# Side-chain swaps in a minibinder against a fungal PARG domain protein

A methionine stood out on one helix of the target, a flexible, oily side chain among acidic neighbours. The target was a microbial-type PARG catalytic domain-containing protein from Agaricomycetes, and the binder a 94-residue minibinder. All structures and outcomes here were computed, not measured.

Target sequence: MLKSVIPLLTLGVVHDISGQILLSKQQTVFYPHQSEFLAGWVTSQPPPSHPRPSTVIEFTKCSALAAAKRLHTTFPRLHDHNPSTLDRTSIGVLSFASPKRPGGGYLNGGDEQDEIIARSSSLVAALSTPQAAEFYRTHRQFKNEDGSGLYDHAVLYSPGVVVFRREDEELEEQPETPLSGRRRKRNRATAAQSMDSCGAFIEPFLVNVVSAVPVNAAAFLQKNTVAPADQERVYQEIRRAMRDRMGRVLRCFEERGDKAIVLGAFGGGSNQCDPEMIADVWAELFVTGDRTHFTEMPKRAYARFKDVFERVVFAVPGKWFTEFKKSFDMRTLEMEIEEAMMGPRNLNDES

Starting binder: GKKKRKLKRIAKLLYKFGEMMGTTVFTKDDFEALEAALDATEESDKDRLDELAEIILSSMESAAESSAADGNPKAASLLSRFAAEFDRVNKLNN

Here is the predicted structure of the unmutated complex.
């Protein structure tokens, strides 16, 4: 029960936020690691009967919810507001989920991507359902058994998550205040201080959220790199796990009919996945296909999610943006070189 | 140890591109020497990796000019665009 009546209920701009939150909770779905449906993304294809418009791929140096808000305001056709039914959206957001608990350390002022989403939205309500509990149980069991940090491919889909607060702007940008006394109060990095300064309420909008756990590359490398010769094998294991999981994420968005999706540097924060690797995997899934050198691999290197979505936005806040975008763009140019060697007829004769 | 792997991938791509498009980026001997030099270079040797990256860049730029002169504007354009992005990523021309 909300003892603190949400100001939205008293403003005369009436959204039944509690009804929407309840629906989001009821409709949250768990896809286990062994889901043949999501695992089948490798062989599943959209119908090829009509040419599809090219996906618009964008890169923005902003948070995931800032990107989602821009999509919401720029493209009204992506969402429905109907006073006689509950609202709907075709805007999807990938949450880089904690394996342990809904929203990770969001109550302690953490600034991981999922913690920021949790503080600004109803996502934690959806993640605190009985069906979502299996997602956390599975990841806890996997970590306890091998300790590797790979985690598993389970995902949660939470439709109709309500975004109702601005993000914590004060955490974003107090770059160098020459503060006499206040600076000594250790205000640089306190996650708890972030909770005390939660953003103002906003006019609510909806997103559909896929929650997936990135590989903890730092933990996996530490446990599995005994000699220099291990480094390439360990890198390839991380990349394979990330690609398989990211493909399942995209399959989930595709199945749910999300038209514009917000992604990012999945695993780039405290999990320490290499931003170039993350960008390469996204480029493989949307643009280049499963590419080894063209002279060594068959033409099965087709990008499974090419032109599946109307729009893909890579929201990469902070210092990784430039490297992430450049790595993606370089892979795209490498593909153009490969295509020129093969000629137009060889690459898309079947599409 | 990722710069070495990236440079080897790019060099091999450009060698095959030259063979297939009729625009030499590396001769066979120069490509084999480049691969051997990359194999012999430790990832920690940043100065040497930068030298090898500069050789790759110069070869792309020369091949782009030759391709334009030889009436192959598609190859010239691709090589020029790739060289520019490669230079930007590797910070070779400050």
């Amino acid at each position: 029960m909300l003892k603190s009546v949400i100001p939205l209920l008293t403003l005369g701009v009436v959204h039944d936020i509690s009804g929407q939150i309840l629906l989001s909770k009821q409709q949250t779905v768990f896809y286990p690691h062994q889901s043949e449906f999501l695992a089948g993304w490798v062989t599943s294809q959209p119908p090829p009967s009509h040419p599809r418009p090219s996906t618009v791929i964008e890169f923005t140096k902003c948070s995931a919810l800032a990107a989602a808000k821009r999509l919401h305001t720029t493209f009204p056709r992506l969402h429905d507001h109907n006073p006689s039914t509950l609202d709907r959206t075709s805007i999807g957001v990938l949450s880089f989920a904690s394996p342990k608990r809904p929203g990770g350390g969001y109550l302690n002022g953490g600034d991981e991507q999922d913690e920021i989403i949790a503080r600004s939205s109803s996502l934690v309500a959806a993640l605190s359902t009985p069906q979502a509990a299996e997602f956390y149980r599975t990841h806890r069991q996997f970590k306890n058994e091998d300790g590797s940090g790979l985690y598993d491919h389970a995902v949660l889909y939470s439709p109709g998550v309500v975004v109702f607060r601005r993000e914590d702007e004060e955490l974003e940008e107090q770059p160098e205040t020459p503060l006499s006394g206040r600076r000594r109060k250790r205000n640089r990095a306190t996650a708890a201080q972030s909770m005390d300064s939660c953003g103002a309420f906003i006019e609510p909008f909806l997103v559909n959220v896929v929650s997936a756990v990135p590989v903890n590359a730092a933990a996996f490398l530490q446990k599995n790199t005994v000699a220099p010769a291990d480094q390439e094998r360990v890198y390839q294991e991380i990349r394979r796990a990330m690609r398989d999981r990211m493909g399942r994420v995209l399959r989930c968005f595709e199945e749910r009919g999300d038209k514009a999706i917000v992604l990012g540097a999945f695993g780039g924060g405290s999990n320490q996945c290499d931003p170039e690797m993350i960008a390469d995997v996204w480029a493989e899934l949307f643009v280049t296909g499963d590419r080894t050198h063209f002279t060594e691999m068959p033409k099965r290197a087709y990008a499974r999610f090419k032109d599946v979505f109307e729009r893909v936005v890579f929201a990469v806040p902070g210092k990784w943006f430039t490297e992430f975008k450049k790595s993606f763009d370089m892979r795209t140019l490498e593909m153009e070189i490969e295509e020129a060697m093969m000629g137009p007829r060889n690459l898309n004769d079947e599409s | 140890g990722k710069k070495k792997r990236k440079l080897k991938r790019i060099a091999k791509l450009l060698y095959k591109f030259g063979e297939m498009m009729g625009t030499t980026v590396f001769t066979k001997d120069d490509f084999e020497a480049l691969e051997a030099a990359l194999d012999a270079t430790e990832e920690s040797d940043k100065d040497r990796l930068d030298e090898l990256a500069e050789i790759i860049l110069s070869s792309m730029e020369s091949a782009a000019e030759s391709s334009a002169a030889d009436g192959n504007p598609k190859a010239a354009s691709l090589l020029s665009r790739f060289a520019a992005e490669f230079d930007r990523v590797n910070k070779l021309n400050n």

That methionine, target M330, formed a nonpolar stripe with L333, I337 and M341. The starting binder laid helices 1 and 4 against it, while the basic beginning of helix 1 reached target E232 and E276. Each mutant was made from the running best and compared with it.

## Mutant 1: K2F

Binder K2, in the N-terminal loop, only grazed target D274. Swapping it for phenylalanine was predicted to favor binding, and K2F was carried forward. F2 found no lasting partner; elsewhere, binder K6 settled against target E276 and binder M21 left target A340. These contacts did not explain the gain.

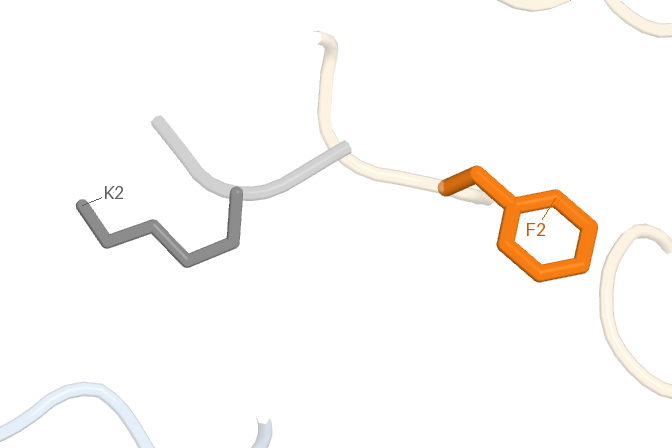
K2F, with the old binder laid onto the new pose, the old side chain gray and the new orange; target residues, blue in close-ups, were too distant to draw. Only one of the repeated predictions is pictured each time, with dashes for its possible hydrogen bonds; the description keeps to bonds found in a majority of the models.

## Mutant 2: L13T

Binder L13, in helix 1, rested against target E334, I337 and E338. L13T left the predicted hold far looser than that of the running best, and was dropped. The binder could not be placed reliably. Threonine branches next to the backbone and suits helices poorly, so it may have unsettled this stretch.

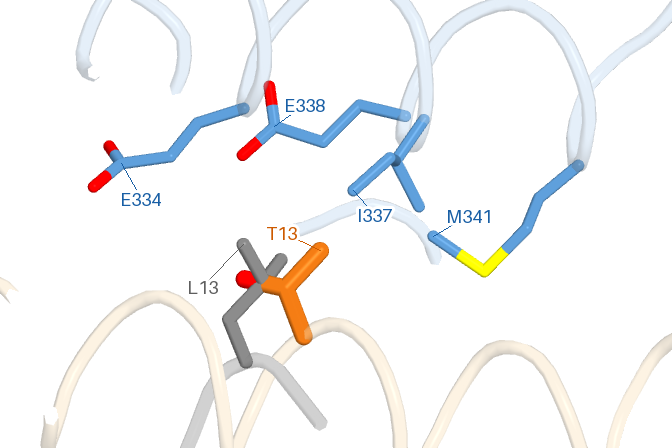
L13T with target E334, I337, E338 and M341.

## Mutant 3: I10F

Binder I10, in helix 1, lightly brushed target M330 and E334. With I10F, the binder was predicted to underperform the running best by a wide margin, so isoleucine stayed. No dependable arrangement emerged. The rigid ring may have been too large for the available space.

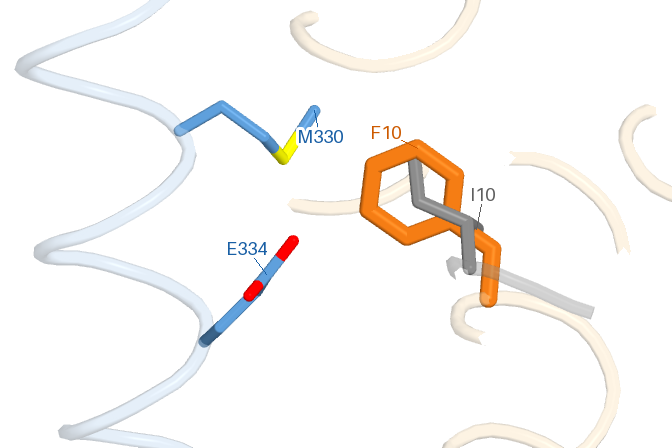
I10F with target M330 and E334.

## Mutant 4: I10K

The same isoleucine, at the fringe of target M330 and E334, became lysine. The computed outcome was a large loss of binding, and the swap was discarded. Placement was again uncertain. Despite the nearby glutamate, this position probably needed a compact nonpolar side chain, which neither lysine nor phenylalanine supplied.

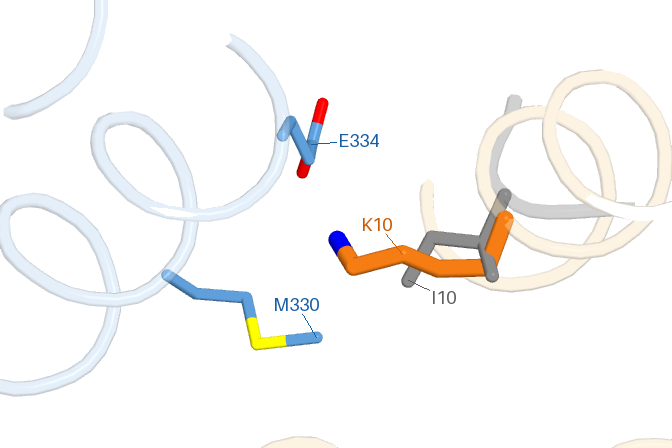
I10K laid onto the earlier design's pose, with target M330 and E334.

## Mutant 5: L13H

Histidine replaced binder L13, which lay against target E334, I337 and E338. For this mutant, predicted binding deteriorated sharply, and leucine was retained. There was no trustworthy pose to inspect. A polar, flat ring was plausibly a poor fit beside target I337.

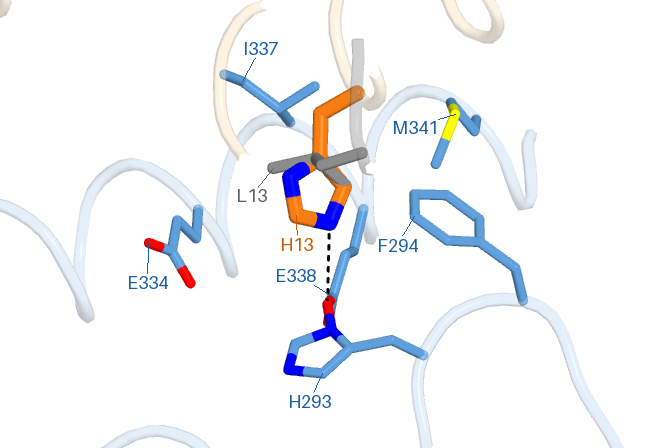
L13H with target H293, F294, E334, I337, E338 and M341.

## Mutant 6: E85H

Binder E85, in helix 4, leaned on target L333. Following E85H, modelled binding was enhanced, and the mutant became the running best. H85 touched target D329, M330 and L333, while binder R9 picked up target H293. The glutamate had sat near target D329 in the starting design, so removing its negative charge probably eased repulsion from this acidic surface.

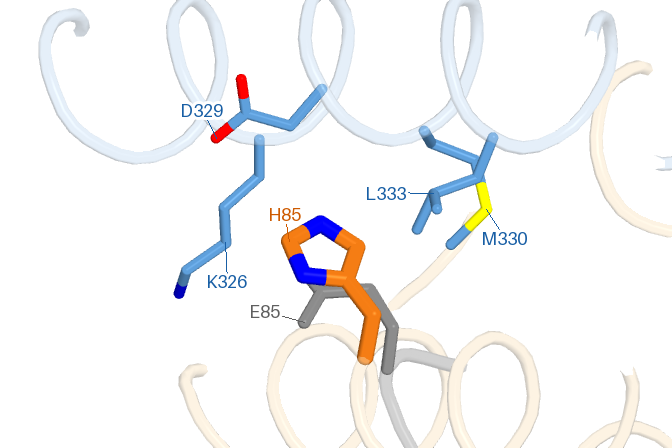
E85H with target K326, D329, M330 and L333.

## Mutant 7: F86Q

Binder F86, in helix 4, pressed against target M330. The swap to glutamine was predicted to disfavor binding and was not kept. Q86 made no stable contact, and the binder shifted. Its F82 lost target M330 and E334, and its F2, which by then touched M330, moved to target Y235, E276 and M277. The aromatic ring had probably helped seat helix 4 on the methionine.

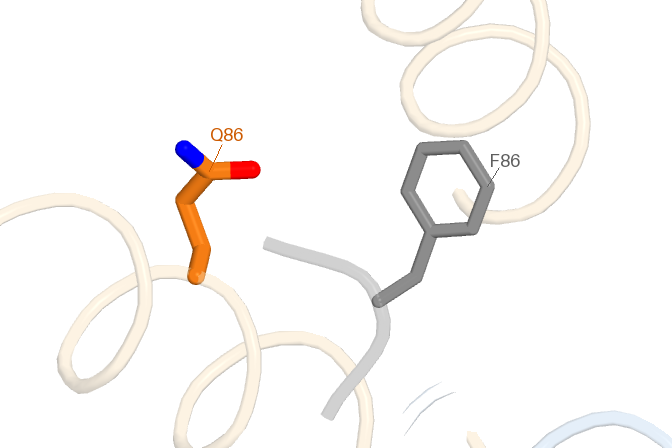
F86Q, with the old binder laid onto the new pose and no target residue near enough to draw.

## Mutant 8: R5M

Binder R5, in helix 1, formed a salt bridge with target E232 and lay along Y235. R5M made the modelled hold much looser, so arginine stayed. M5 still touched both residues but could not pair charges. Binder F2 traded target M330 for Y235, and binder K6 gained a bridge to target E276. Losing the bridge to E232 was the likely cost, which packing alone did not repay.

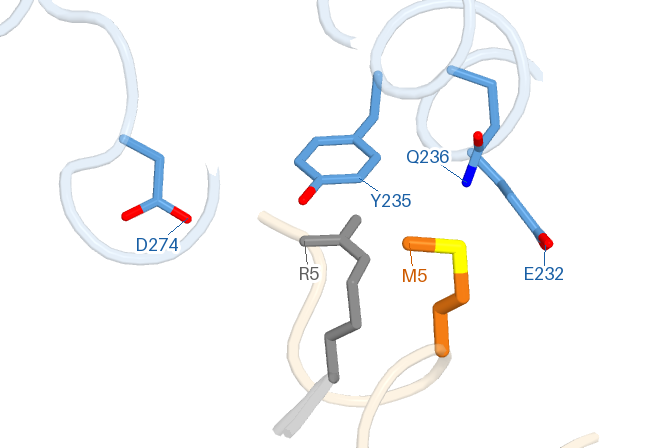
R5M with target E232, Y235, Q236 and D274.

## Mutant 9: L13V

Binder L13, then touching target E334 and I337, was shortened to valine. The mutant fell far below the running best in predicted binding and was set aside. No reliable complex was obtained. Valine is nonpolar but branches like threonine, which suggested that shape or helix preference mattered more here than oiliness alone.

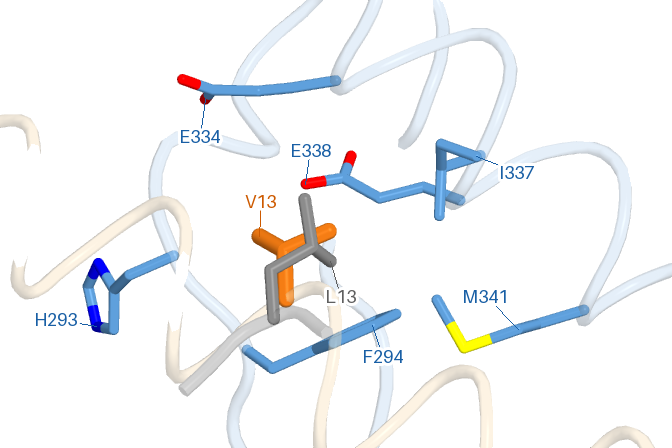
L13V with target H293, F294, E334, I337, E338 and M341.

## Mutant 10: K6Q

Binder K6, in helix 1, made salt bridges with target D280 and E334. The outcome of K6Q was a predicted gain in binding, and the swap was adopted. Q6 rested against target E276, and binder R9 moved from target H293 to R331. The contacts did not readily explain why giving up salt bridges helped; perhaps a slim, neutral amide simply fitted better.

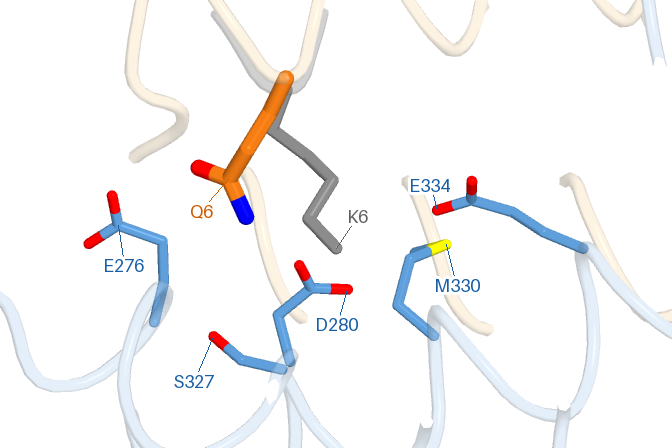
K6Q with target E276, D280, S327, M330 and E334.

## Mutant 11: L13A

Binder L13, against target E334, I337 and E338, was trimmed to alanine. Predicted binding persisted about unchanged, and the running best kept leucine. A13 touched only I337. The binder repositioned: its K3 bridged to target E323 and its I10 met target L333, while its R81 lost a bridge to target E336.

Alanine is small and favors helices, so the earlier losses here may have reflected awkward shapes more than missing leucine contacts. The background had also changed, which limited the comparison.

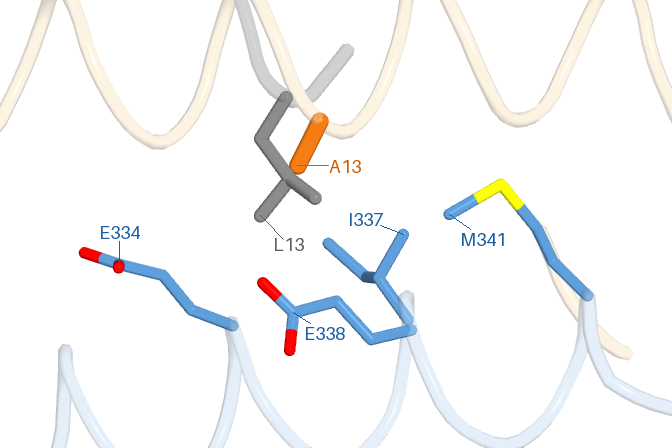
L13A with target E334, I337, E338 and M341.

## Mutant 12: K3S

Binder K3, in the N-terminal loop, formed a salt bridge with target D274. After the swap to serine, computed binding was enhanced, and K3S joined the running best. S3 hydrogen-bonded to target E276 and the pose moved. Binder R9 gained a bridge to target D280 and binder I10 reached target L333, although binder M21, R81 and F82 lost contacts. The short side chain may have allowed helix 1 to seat more favorably.

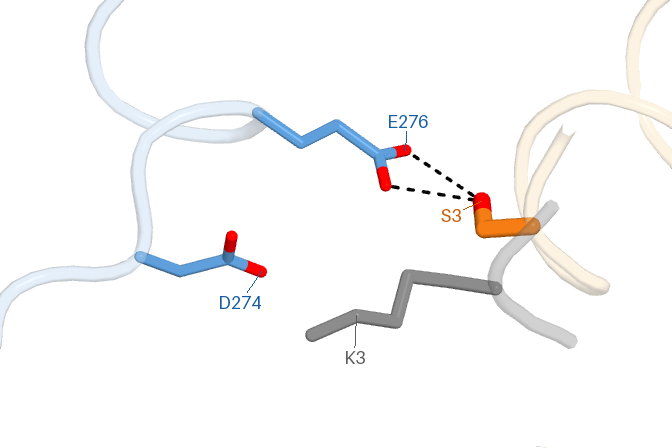
K3S with target D274 and E276.

## Mutant 13: H85M

Binder H85 lay against target L333 and hydrogen-bonded to E336. H85M had a neutral influence on predicted binding, so histidine remained. M85 touched both residues, and binder R81 regained its bridge to target E336. The earlier benefit at this position therefore probably owed more to removing glutamate than to anything unique to histidine.

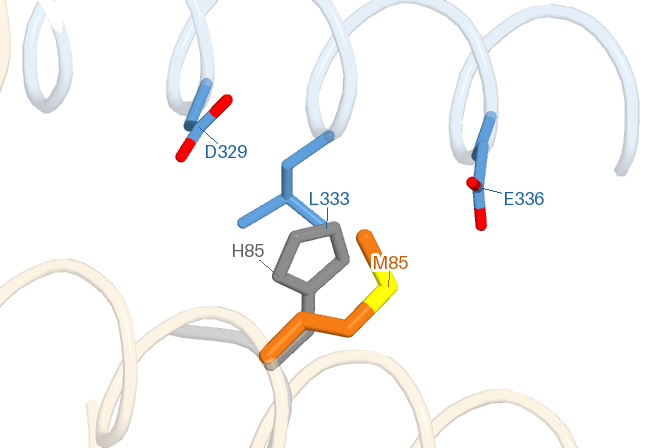
H85M with target D329, L333 and E336.

## Mutant 14: F86Q

Glutamine was tried again at binder F86, which now covered both target M330 and L333. The swap left the predicted hold far looser and was rejected. Q86 only skimmed target K326 and M330. As the binder slid, its A75 and L78 gained contacts, but its F2 lost target M330 and its I10 lost target L333 and I337. The larger penalty suggested that this pose depended more heavily on the ring.

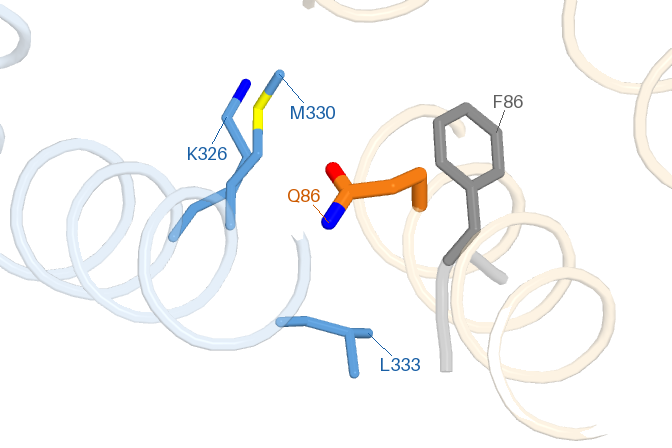
F86Q with target K326, M330 and L333.

## Mutant 15: Q6H

Binder Q6 touched target E276 and hydrogen-bonded to S327. With histidine there, the binder was predicted to underperform the running best, and glutamine stayed. H6 hydrogen-bonded to target E276 and lay against it, S327 and M330, but binder R9 lost its packing with target R331, and binder L13 left target M341. The bulkier ring may have improved local contact at the expense of the rest of helix 1.

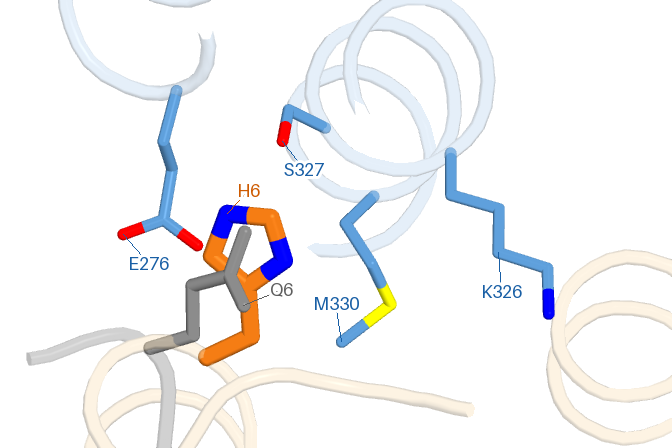
Q6H with target E276, K326, S327 and M330.

## The design with K2F, K3S, K6Q and E85H

The overall best was mutant 12, which carried these four swaps and ranked far above the start in predicted binding.

Final binder: GFSKRQLKRIAKLLYKFGEMMGTTVFTKDDFEALEAALDATEESDKDRLDELAEIILSSMESAAESSAADGNPKAASLLSRFAAHFDRVNKLNN

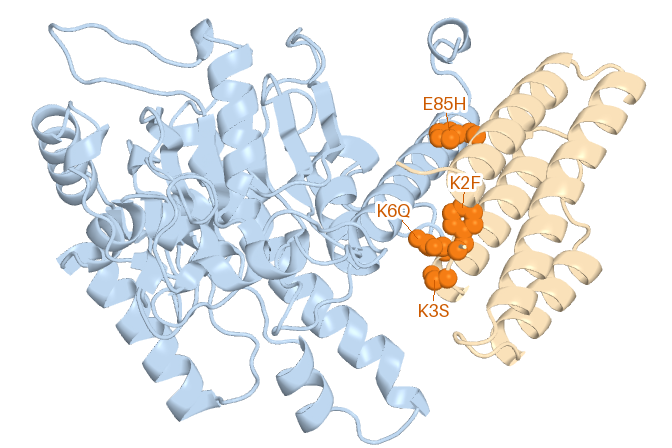
The whole final complex, target pale blue and binder pale orange, with side chains that differ from the start as orange spheres.

The predictions favored nonpolar cover for the target's M330, L333, I337 and M341 stripe, supplied mainly by binder I10, L13, L14, F17, M20, F82 and F86. Among the positions tested, 10 preferred isoleucine to a ring or a charge, and 86 preferred phenylalanine to a polar amide. Position 13 accepted leucine or alanine, whereas threonine, valine and histidine were swaps to avoid.

Around the stripe, the predictions favored selective use of charge. Binder R5 was best kept for target E232, and binder R9 bridged to target D280 and E334. Yet lysines at binder positions 2, 3 and 6 ranked below phenylalanine, serine and glutamine, which finally met target M330, E276 and S327, respectively. Histidine was disfavored at position 6, while position 85 did best with histidine or methionine against target L333, keeping negative charge away from target D329 and E336.